Antibody variants against the cyclin-dependent kinases regulatory subunit

Let us begin with the surface our antibody covers on its target, the cyclin-dependent kinases regulatory subunit. Strands supply isoleucine, leucine and histidine side chains, loops add a tryptophan and a tyrosine, and charged residues are scattered through the site, some of them on helices.

Target sequence: MPAAEDRRRAVEKYQQDIWYSARYSDDEFEYRHVILPKALVKYLPKDRLAEEDEWRSLGVQQSPGWWHYERHAPEPHIMLFKRAKDKNGN

Starting antibody Fv: VH: EVQLVESGGGLVQPGRSLRLSCTASGFTSTIYIISWVRQAPGKGLEWVAEIIVYKPKFHTEYAESVKGRFTISRDDSKSIVYLQMNSLRTEDTALYYCTRMDIDLDESSPSGWTLKEVWGKGTTVTVSS VL: DIQMTQSPSSVSASVGDRVTITCRASQSIGRSLNWYQQKPGKAPKLLIYAASKLESGVPSRFSGSGSGTDFTLTISSLQPEDFASYFCQQSDSYPKTFGGGTKVEME

In silico complex, binder last:
């Protein structure tokens, strides 16, 4: 399909421009900000959080356990992720 | 035109306090990171503390060597970030840089945004008896 | 804390030389690695972020590569203004540790 090909081509071209913040934490969770290139933002769900397979298909690369927990409303290209810390506080 | 200016350094005795200021001008981004990085005379770079701002939220982090002694605060109306340094030790002696990294929307960029990092000239803190 | 081991600690080189500096992280940091240049008496300047992305205004003779734990900064043809110290920094997790630096000196 033309739309699927356009998406795949955009991911190949722009996935290296995805920016990842440092991981920061509180007592229970780690957090990370991921900033998408403009060309990839249009493939995000507009009115809900992205599922793991959805954000991985956009080229976001991170270990298991992260989930998209909040849209940053002023800047929707900024994805907010969190993950439960392991028993060592990591 | 963007600028970062540090101020507030000086010579103090161990156990005393100083407050450094980082004044930013010309910036428009709603997501940015302001960091303090120090460099002891003749030594390498050491990350000290930072605030990541994604308005209206923010988050702060500190190096273990300064936790509990140093605190970042900010006055958004003046575009100033402060580093309050309490219980200073001789090992805190360094040139302290303020840095700011912005991620701005930029329609002329292929990715649609740009990352730009600016450093101030630094302010010297000397802790000596 | 993630330790960043940078090598060599110094390099003697001539204008026109290819210079390679390496940085190893004590654990995987993905591509979250920055390279800085610092000249005496001046603030550091960001050259490369995300392992391989050049900051605006940085000459194309600078390049970065690597992911995971092993990273390289390359200056393809050293210029007189490139004699400086170079630092890597990981930006994957706090504290955002720097490498120990590499001084590039005129032979």
């Amino acid at each position: 399909m033309p739309a699927a090909e356009d998406r795949r081509r955009a991911v190949e071209k722009y996935q290296q421009d995805i920016w990842y913040s440092a991981r920061y934490s509180d007592d229970e969770f780690e957090y990370r900000h991921v900033i998408l290139p403009k060309a990839l933002v249009k493939y995000l769900p507009k009115d809900r959080l992205a599922e793991e397979d959805e954000w991985r298909s956009l080229g976001v690369q991170q270990s298991p356990g992260w989930w998209h927990y909040e849209r940053h409303a002023p800047e929707p290209h900024i994805m907010l992720f969190k993950r439960a810390k392991d028993k060592n506080g990591n | 035109e963007v600028q970062l200016v540090e101020s507030g350094g000086g010579l103090v005795q161990p156990g005393r306090s100083l407050r450094l200021s980082c004044t930013a001008s010309g910036f428009t981004s709603t997501i940015y990171i302001i960091s303090w990085v120090r460099q002891a005379p003749g030594k390498g770079l050491e990350w000290v503390a930072e605030i990541i701002v994604y308005k209206p939220k923010f988050h702060t982090e500190y190096a273990e060597s300064v936790k509990g002694r140093f605190t970042i605060s900010r006055d958004d109306s003046k575009s100033i970030v402060y580093l309050q340094m309490n219980s200073l030790r001789t090992e805190d002696t360094a040139l302290y840089y303020c840095t700011r990294m912005d991620i701005d929307l930029d329609e002329s960029s292929p990715s649609g945004w740009t990352l730009k990092e600016v450093w101030g000239k630094g302010t010297t803190v000397t802790v000596s008896s | 804390d993630i330790q960043m081991t940078q090598s060599p600690s110094s390099v003697s080189a001539s204008v026109g030389d290819r210079v390679t500096i390496t940085c190893r992280a004590s654990q995987s940091i993905g591509r979250s690695l920055n390279w800085y240049q610092q000249k005496p008496g001046k603030a550091p300047k960001l050259l490369i972020y995300a392992a391989s992305k050049l900051e605006s205004g940085v000459p194309s003779r600078f390049s970065g590569s690597g992911s995971g734990t092993d990273f390289t900064l390359t200056i393809s043809s050293l210029q007189p203004e490139d004699f400086a110290s170079y630092f890597c920094q990981q930006s994957d997790s706090y504290p955002k540790t720097f490498g120990g630096g590499t001084k590039v000196e005129m032979e």

Every structure and binding outcome here is a computed prediction, and none comes from an assay. Numbering runs sequentially along each chain and follows no antibody scheme. Each mutant is made from, and compared with, the best design so far, which we call the incumbent.

1. We start with heavy-chain p.Leu115Trp in CDR-H3, where leucine rests against target Trp19. Predicted affinity is about the same, and the starting design remains the incumbent. The tryptophan finds no lasting contact and the pose shifts: heavy-chain Tyr54 changes hydrogen-bond partners, and heavy-chain Glu107 loses its salt bridge to target Lys38. The larger ring may not fit, with gains and losses elsewhere roughly cancelling.

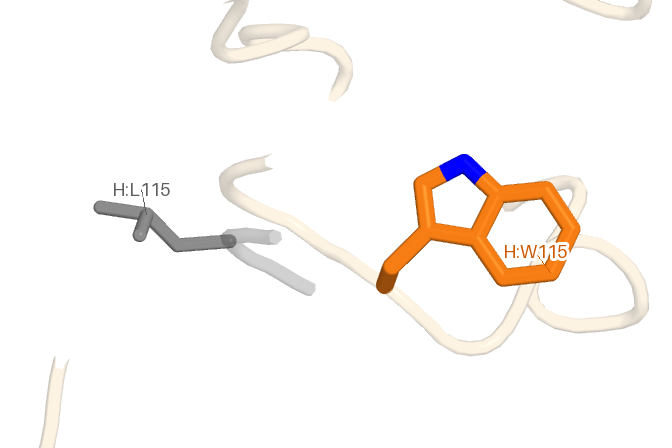
Heavy-chain p.Leu115Trp is shown with the old binder laid onto the new pose, old side chain gray and new one orange; target residues, blue in close-ups, are too distant to appear. Throughout, dashed lines are the polar contacts of just the one model drawn; some don't hold up in repeat predictions, and the text doesn't count them.

2. Heavy-chain p.Thr30Ser removes a methyl group from a CDR-H1 residue that hydrogen-bonds to target Glu75. The modelled interaction is essentially unchanged, so threonine stays. Serine makes the same bond, which suggests that the methyl contributes little.

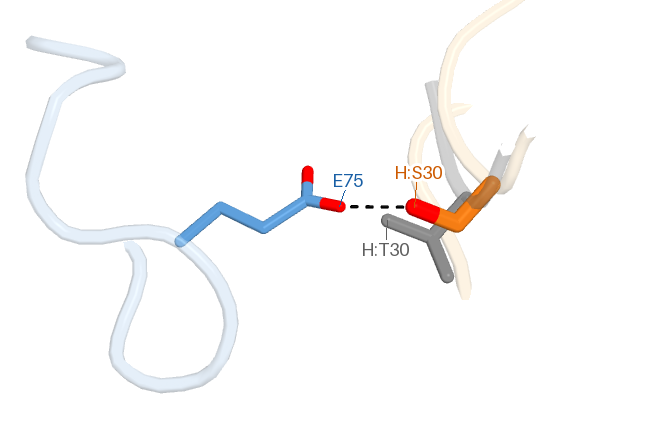
Heavy-chain p.Thr30Ser is shown beside target Glu75.

3. Now consider light-chain p.Tyr94Arg in CDR-L3, where tyrosine lies against target Ala22, Arg23 and Tyr24. Predicted affinity decreases, and we keep the incumbent. Arginine hydrogen-bonds to the backbone of target Ala22 and Arg23 but loses touch with Tyr24. A plausible cost is the positive charge it places beside target Arg23.

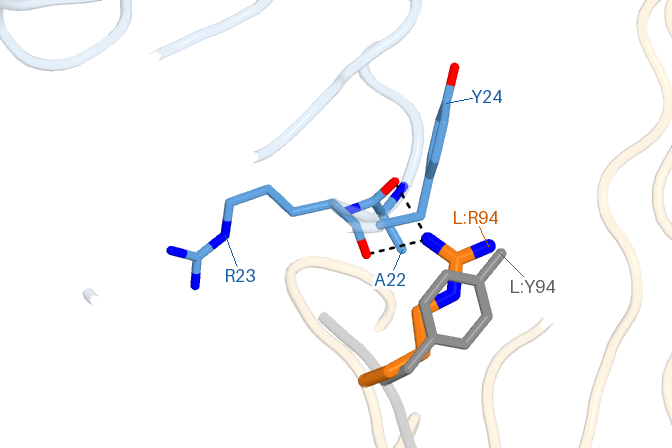
Light-chain p.Tyr94Arg appears with target Ala22, Arg23 and Tyr24.

4. Light-chain p.Tyr94Ala takes the same ring away from the same target loop. This mutant is level with the incumbent by the score and is not retained. Alanine only grazes target Arg23, while other contacts appear, including heavy-chain Tyr54 against target Tyr24, and these may compensate. Since the ring can go, the previous penalty probably comes from something arginine introduces.

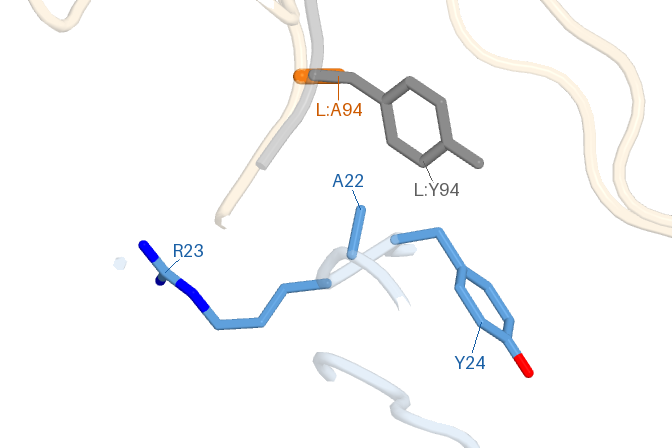
Light-chain p.Tyr94Ala appears with target Ala22, Arg23 and Tyr24.

5. Back in CDR-H3, heavy-chain p.Ser111Tyr replaces a serine that touches target Asp17 and Pro37 and shares a backbone-to-backbone hydrogen bond with target Lys38. The replacement is computed to be unfavorable and is set aside. Tyrosine preserves those contacts but adds no partner, and heavy-chain Glu107 loses its salt bridge to target Lys38. Perhaps the rigid ring is awkward to accommodate.

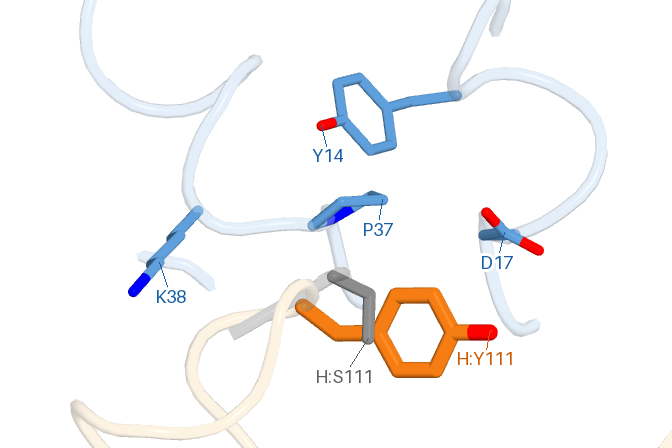
Heavy-chain p.Ser111Tyr is drawn with target Tyr14, Asp17, Pro37 and Lys38.

6. Heavy-chain p.Ser111Leu alters that same serine, next to target Asp17, Pro37 and Lys38. The modelled interaction gets stronger, making this the incumbent. Leucine keeps the old contacts and also reaches target Tyr14, while heavy-chain Glu107 and Ser109 gain backbone hydrogen bonds to target Lys38. The Glu107 salt bridge disappears here too, so its loss alone cannot explain the tyrosine result. More likely, a flexible aliphatic group fits the nonpolar faces of target Tyr14 and Pro37 in a way tyrosine cannot.

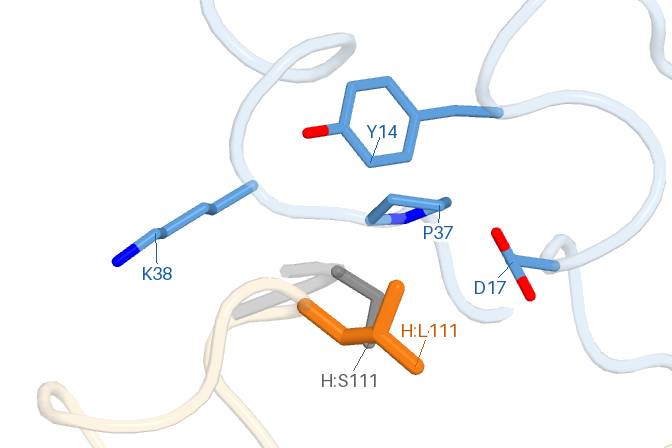
Heavy-chain p.Ser111Leu is drawn with target Tyr14, Asp17, Pro37 and Lys38.

7. With that leucine carried forward, we turn to heavy-chain p.His59Val in CDR-H2, where histidine leans on target Tyr24. Predicted affinity hardly moves, and histidine stays. Valine meets the same tyrosine, so this contact does not seem to require an imidazole ring.

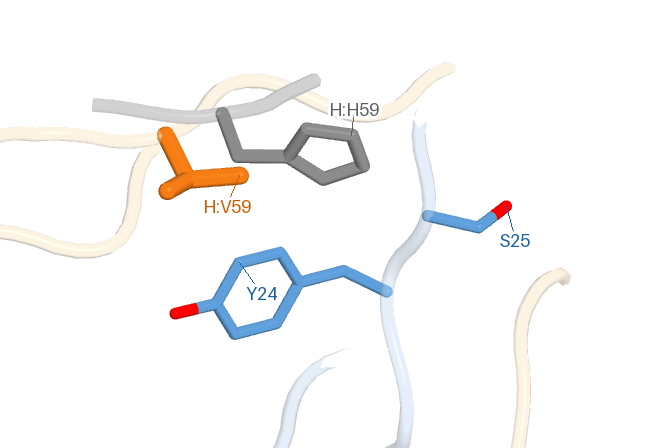
Heavy-chain p.His59Val is seen with target Tyr24 and Ser25.

8. Heavy-chain p.Lys57Leu, also in CDR-H2, replaces a lysine that forms a salt bridge with target Glu70. The change is computed to be about neutral, and the incumbent stands. Leucine has no persistent target partner. The bridge apparently gives little net benefit, as often happens when water can solvate both charges.

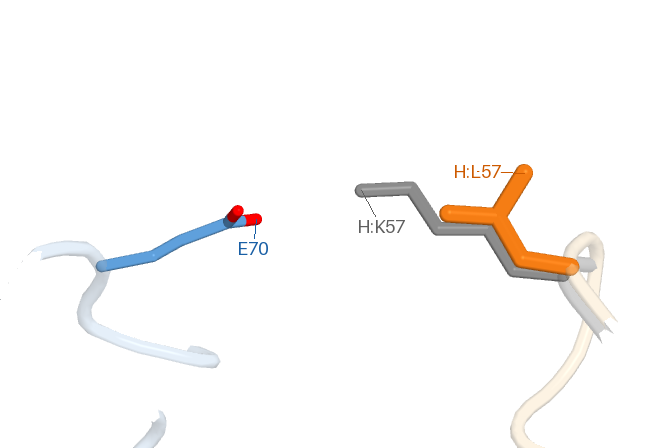
Heavy-chain p.Lys57Leu is shown beside target Glu70.

9. Heavy-chain p.Glu107Asp shortens a CDR-H3 residue whose backbone now hydrogen-bonds to target Lys38. We get a comparable predicted binder and keep glutamate. Aspartate preserves the bond, presumably because a backbone contact depends little on side-chain length.

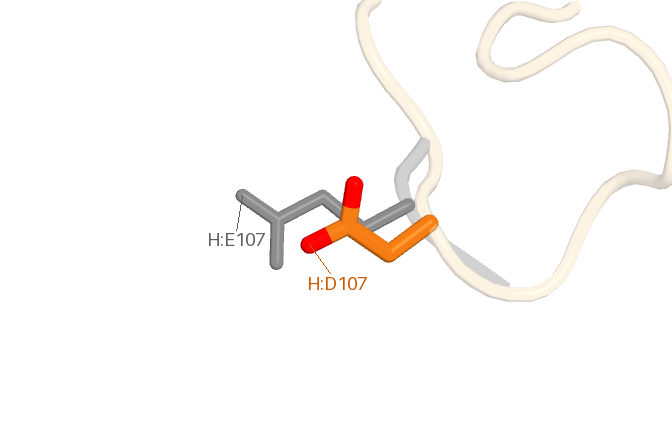
Heavy-chain p.Glu107Asp is shown with no target residue near enough to draw.

10. In the same loop, heavy-chain p.Leu105Phe replaces a leucine that contacts target Glu75 and His77. Predicted affinity increases, and this mutant becomes the incumbent. Phenylalanine retains both partners and extends to target Ile35 and Ile78, while heavy-chain Glu107 gains a hydrogen bond to target His77. The broad ring probably helps by shielding those strand isoleucines from water.

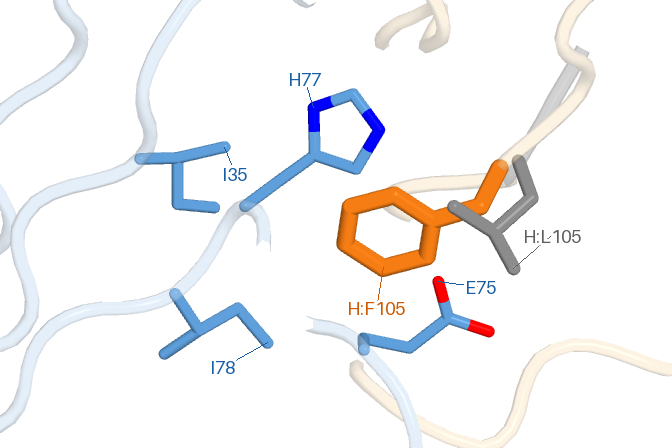
Heavy-chain p.Leu105Phe appears with target Ile35, Glu75, His77 and Ile78.

11. Light-chain p.Ser93Asp puts an acid in CDR-L3, where serine only brushes target Ala22 and Arg23. The modelled interaction is about as strong as before, so serine remains. Aspartate does settle against target Arg23 and forms a salt bridge with it. The cost of stripping water from the charges may offset their attraction.

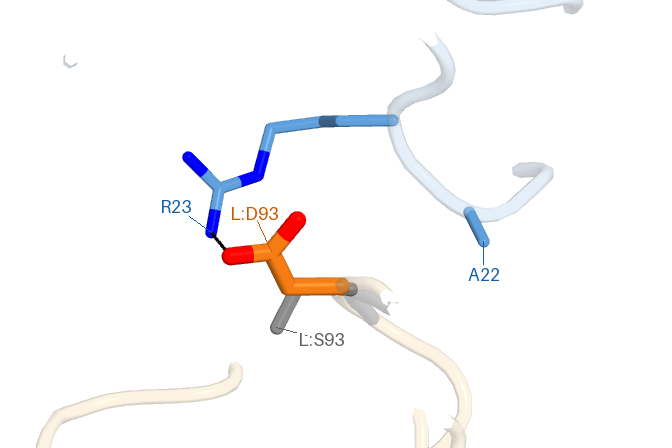
Light-chain p.Ser93Asp is seen with target Ala22 and Arg23.

12. Heavy-chain p.Leu111Ile moves the branch point of the side chain lying against target Tyr14, Asp17 and Pro37. By the score the two are roughly equal, and we retain leucine. Isoleucine keeps these partners and the backbone bond to target Lys38, although heavy-chain Glu107 and Trp113 lose contacts with target His77. Either aliphatic shape appears to suit this patch.

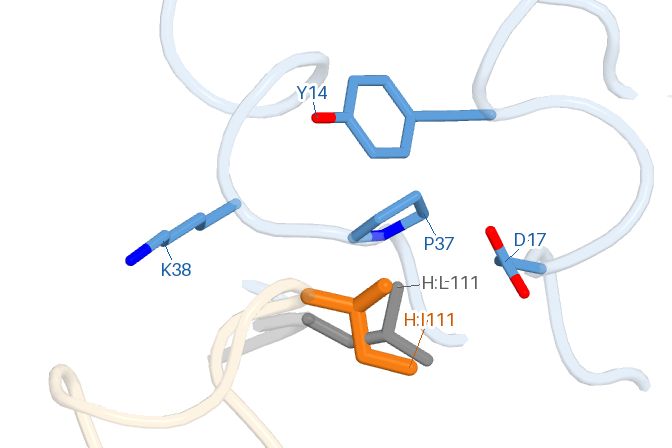
Heavy-chain p.Leu111Ile is drawn with target Tyr14, Asp17, Pro37 and Lys38.

13. In CDR-L1, light-chain p.Arg31Asn replaces an arginine that sits against target Gln16. Predicted affinity holds about steady, leaving the incumbent in place. Asparagine merely skims target Tyr20, and contacts elsewhere with target Trp19 and Tyr24 drop away. I infer that the arginine's contact is peripheral.

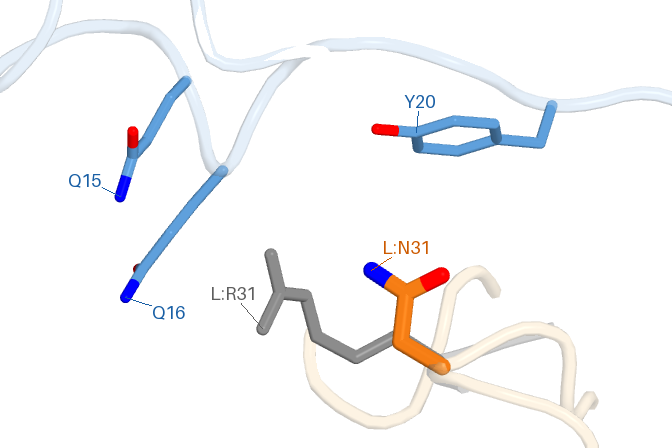
Light-chain p.Arg31Asn appears with target Gln15, Gln16 and Tyr20.

14. Heavy-chain p.Gly112Asn adds a side chain in CDR-H3, where glycine makes only faint contact with target Lys38 and His77. This is a far poorer predicted binder, and glycine stays. Asparagine presses against target Lys38, but heavy-chain Phe105 loses its contacts with target Ile35, Glu75 and Ile78. Glycine allows backbone shapes and close approaches that other residues resist, so it may let the loop position that ring.

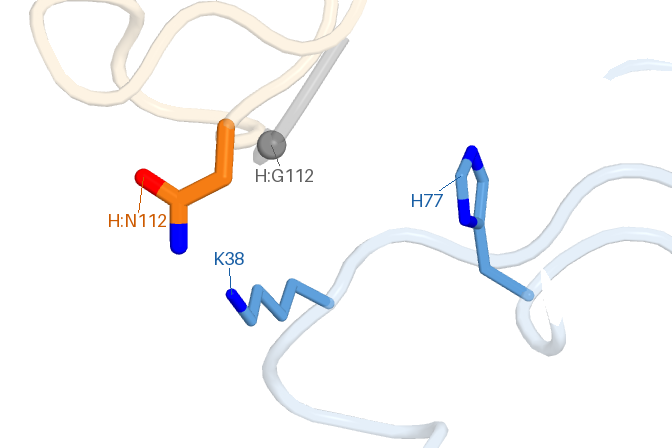
Heavy-chain p.Gly112Asn is seen with target Lys38 and His77.

15. Heavy-chain p.Ile31Tyr replaces a CDR-H1 isoleucine that touches target Ile78. The mutant is superior by the score and takes over as incumbent. Tyrosine keeps that contact, spreads across target Trp19, His33 and Ile35, and hydrogen-bonds to His33. A ring with a polar tip seems well matched to a hydrophobic patch bordered by histidine.

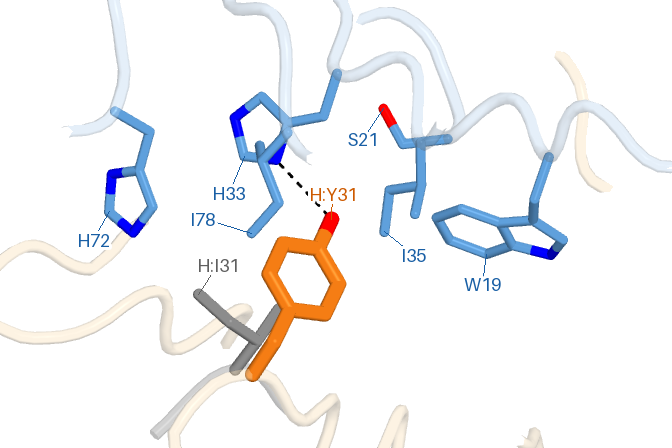
Heavy-chain p.Ile31Tyr is drawn with target Trp19, Ser21, His33, Ile35, His72 and Ile78.

That mutant is the best design overall. It combines heavy-chain p.Ile31Tyr, p.Leu105Phe and p.Ser111Leu with an unchanged light chain, and it is a far better predicted binder than the start, with a confidently modelled interface.

Final sequence: VH: EVQLVESGGGLVQPGRSLRLSCTASGFTSTYYIISWVRQAPGKGLEWVAEIIVYKPKFHTEYAESVKGRFTISRDDSKSIVYLQMNSLRTEDTALYYCTRMDIDFDESSPLGWTLKEVWGKGTTVTVSS VL: DIQMTQSPSSVSASVGDRVTITCRASQSIGRSLNWYQQKPGKAPKLLIYAASKLESGVPSRFSGSGSGTDFTLTISSLQPEDFASYFCQQSDSYPKTFGGGTKVEME

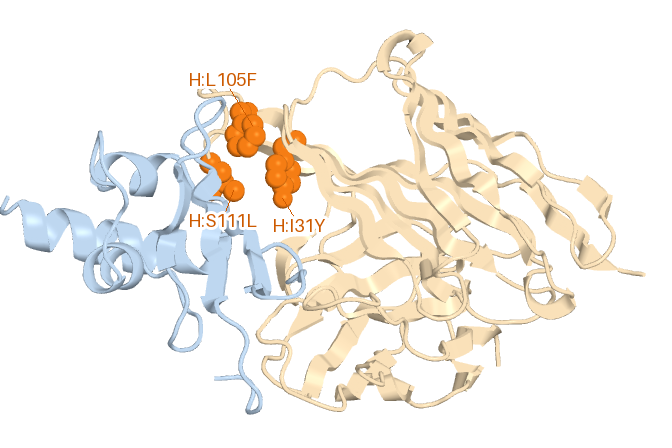
The whole final complex shows the target in pale blue and the binder in pale orange, with side chains that differ from the start as orange spheres.

So what does this target want? The predictions favor broader coverage of its nonpolar surface: aromatic rings at heavy-chain positions 31 and 105 over target Ile35 and Ile78, and leucine or isoleucine at heavy-chain 111 against target Tyr14 and Pro37. Around these, heavy-chain Met101, Ile103, Trp113 and Leu115 gather on target Trp19, heavy-chain Tyr54 hydrogen-bonds to target Tyr24, and light-chain Asp92 pairs with target Arg23 and Arg32. Of that supporting group only Leu115 is varied, so the others' importance is inferred from contacts alone.

Adding a salt bridge at light-chain 93, or removing one at heavy-chain 57, makes little computed difference. The predictions favor avoiding arginine at light-chain 94 and tyrosine at heavy-chain 111 and, above all, keeping glycine at heavy-chain 112, where a residue that scarcely meets the target may shape how its loop lands.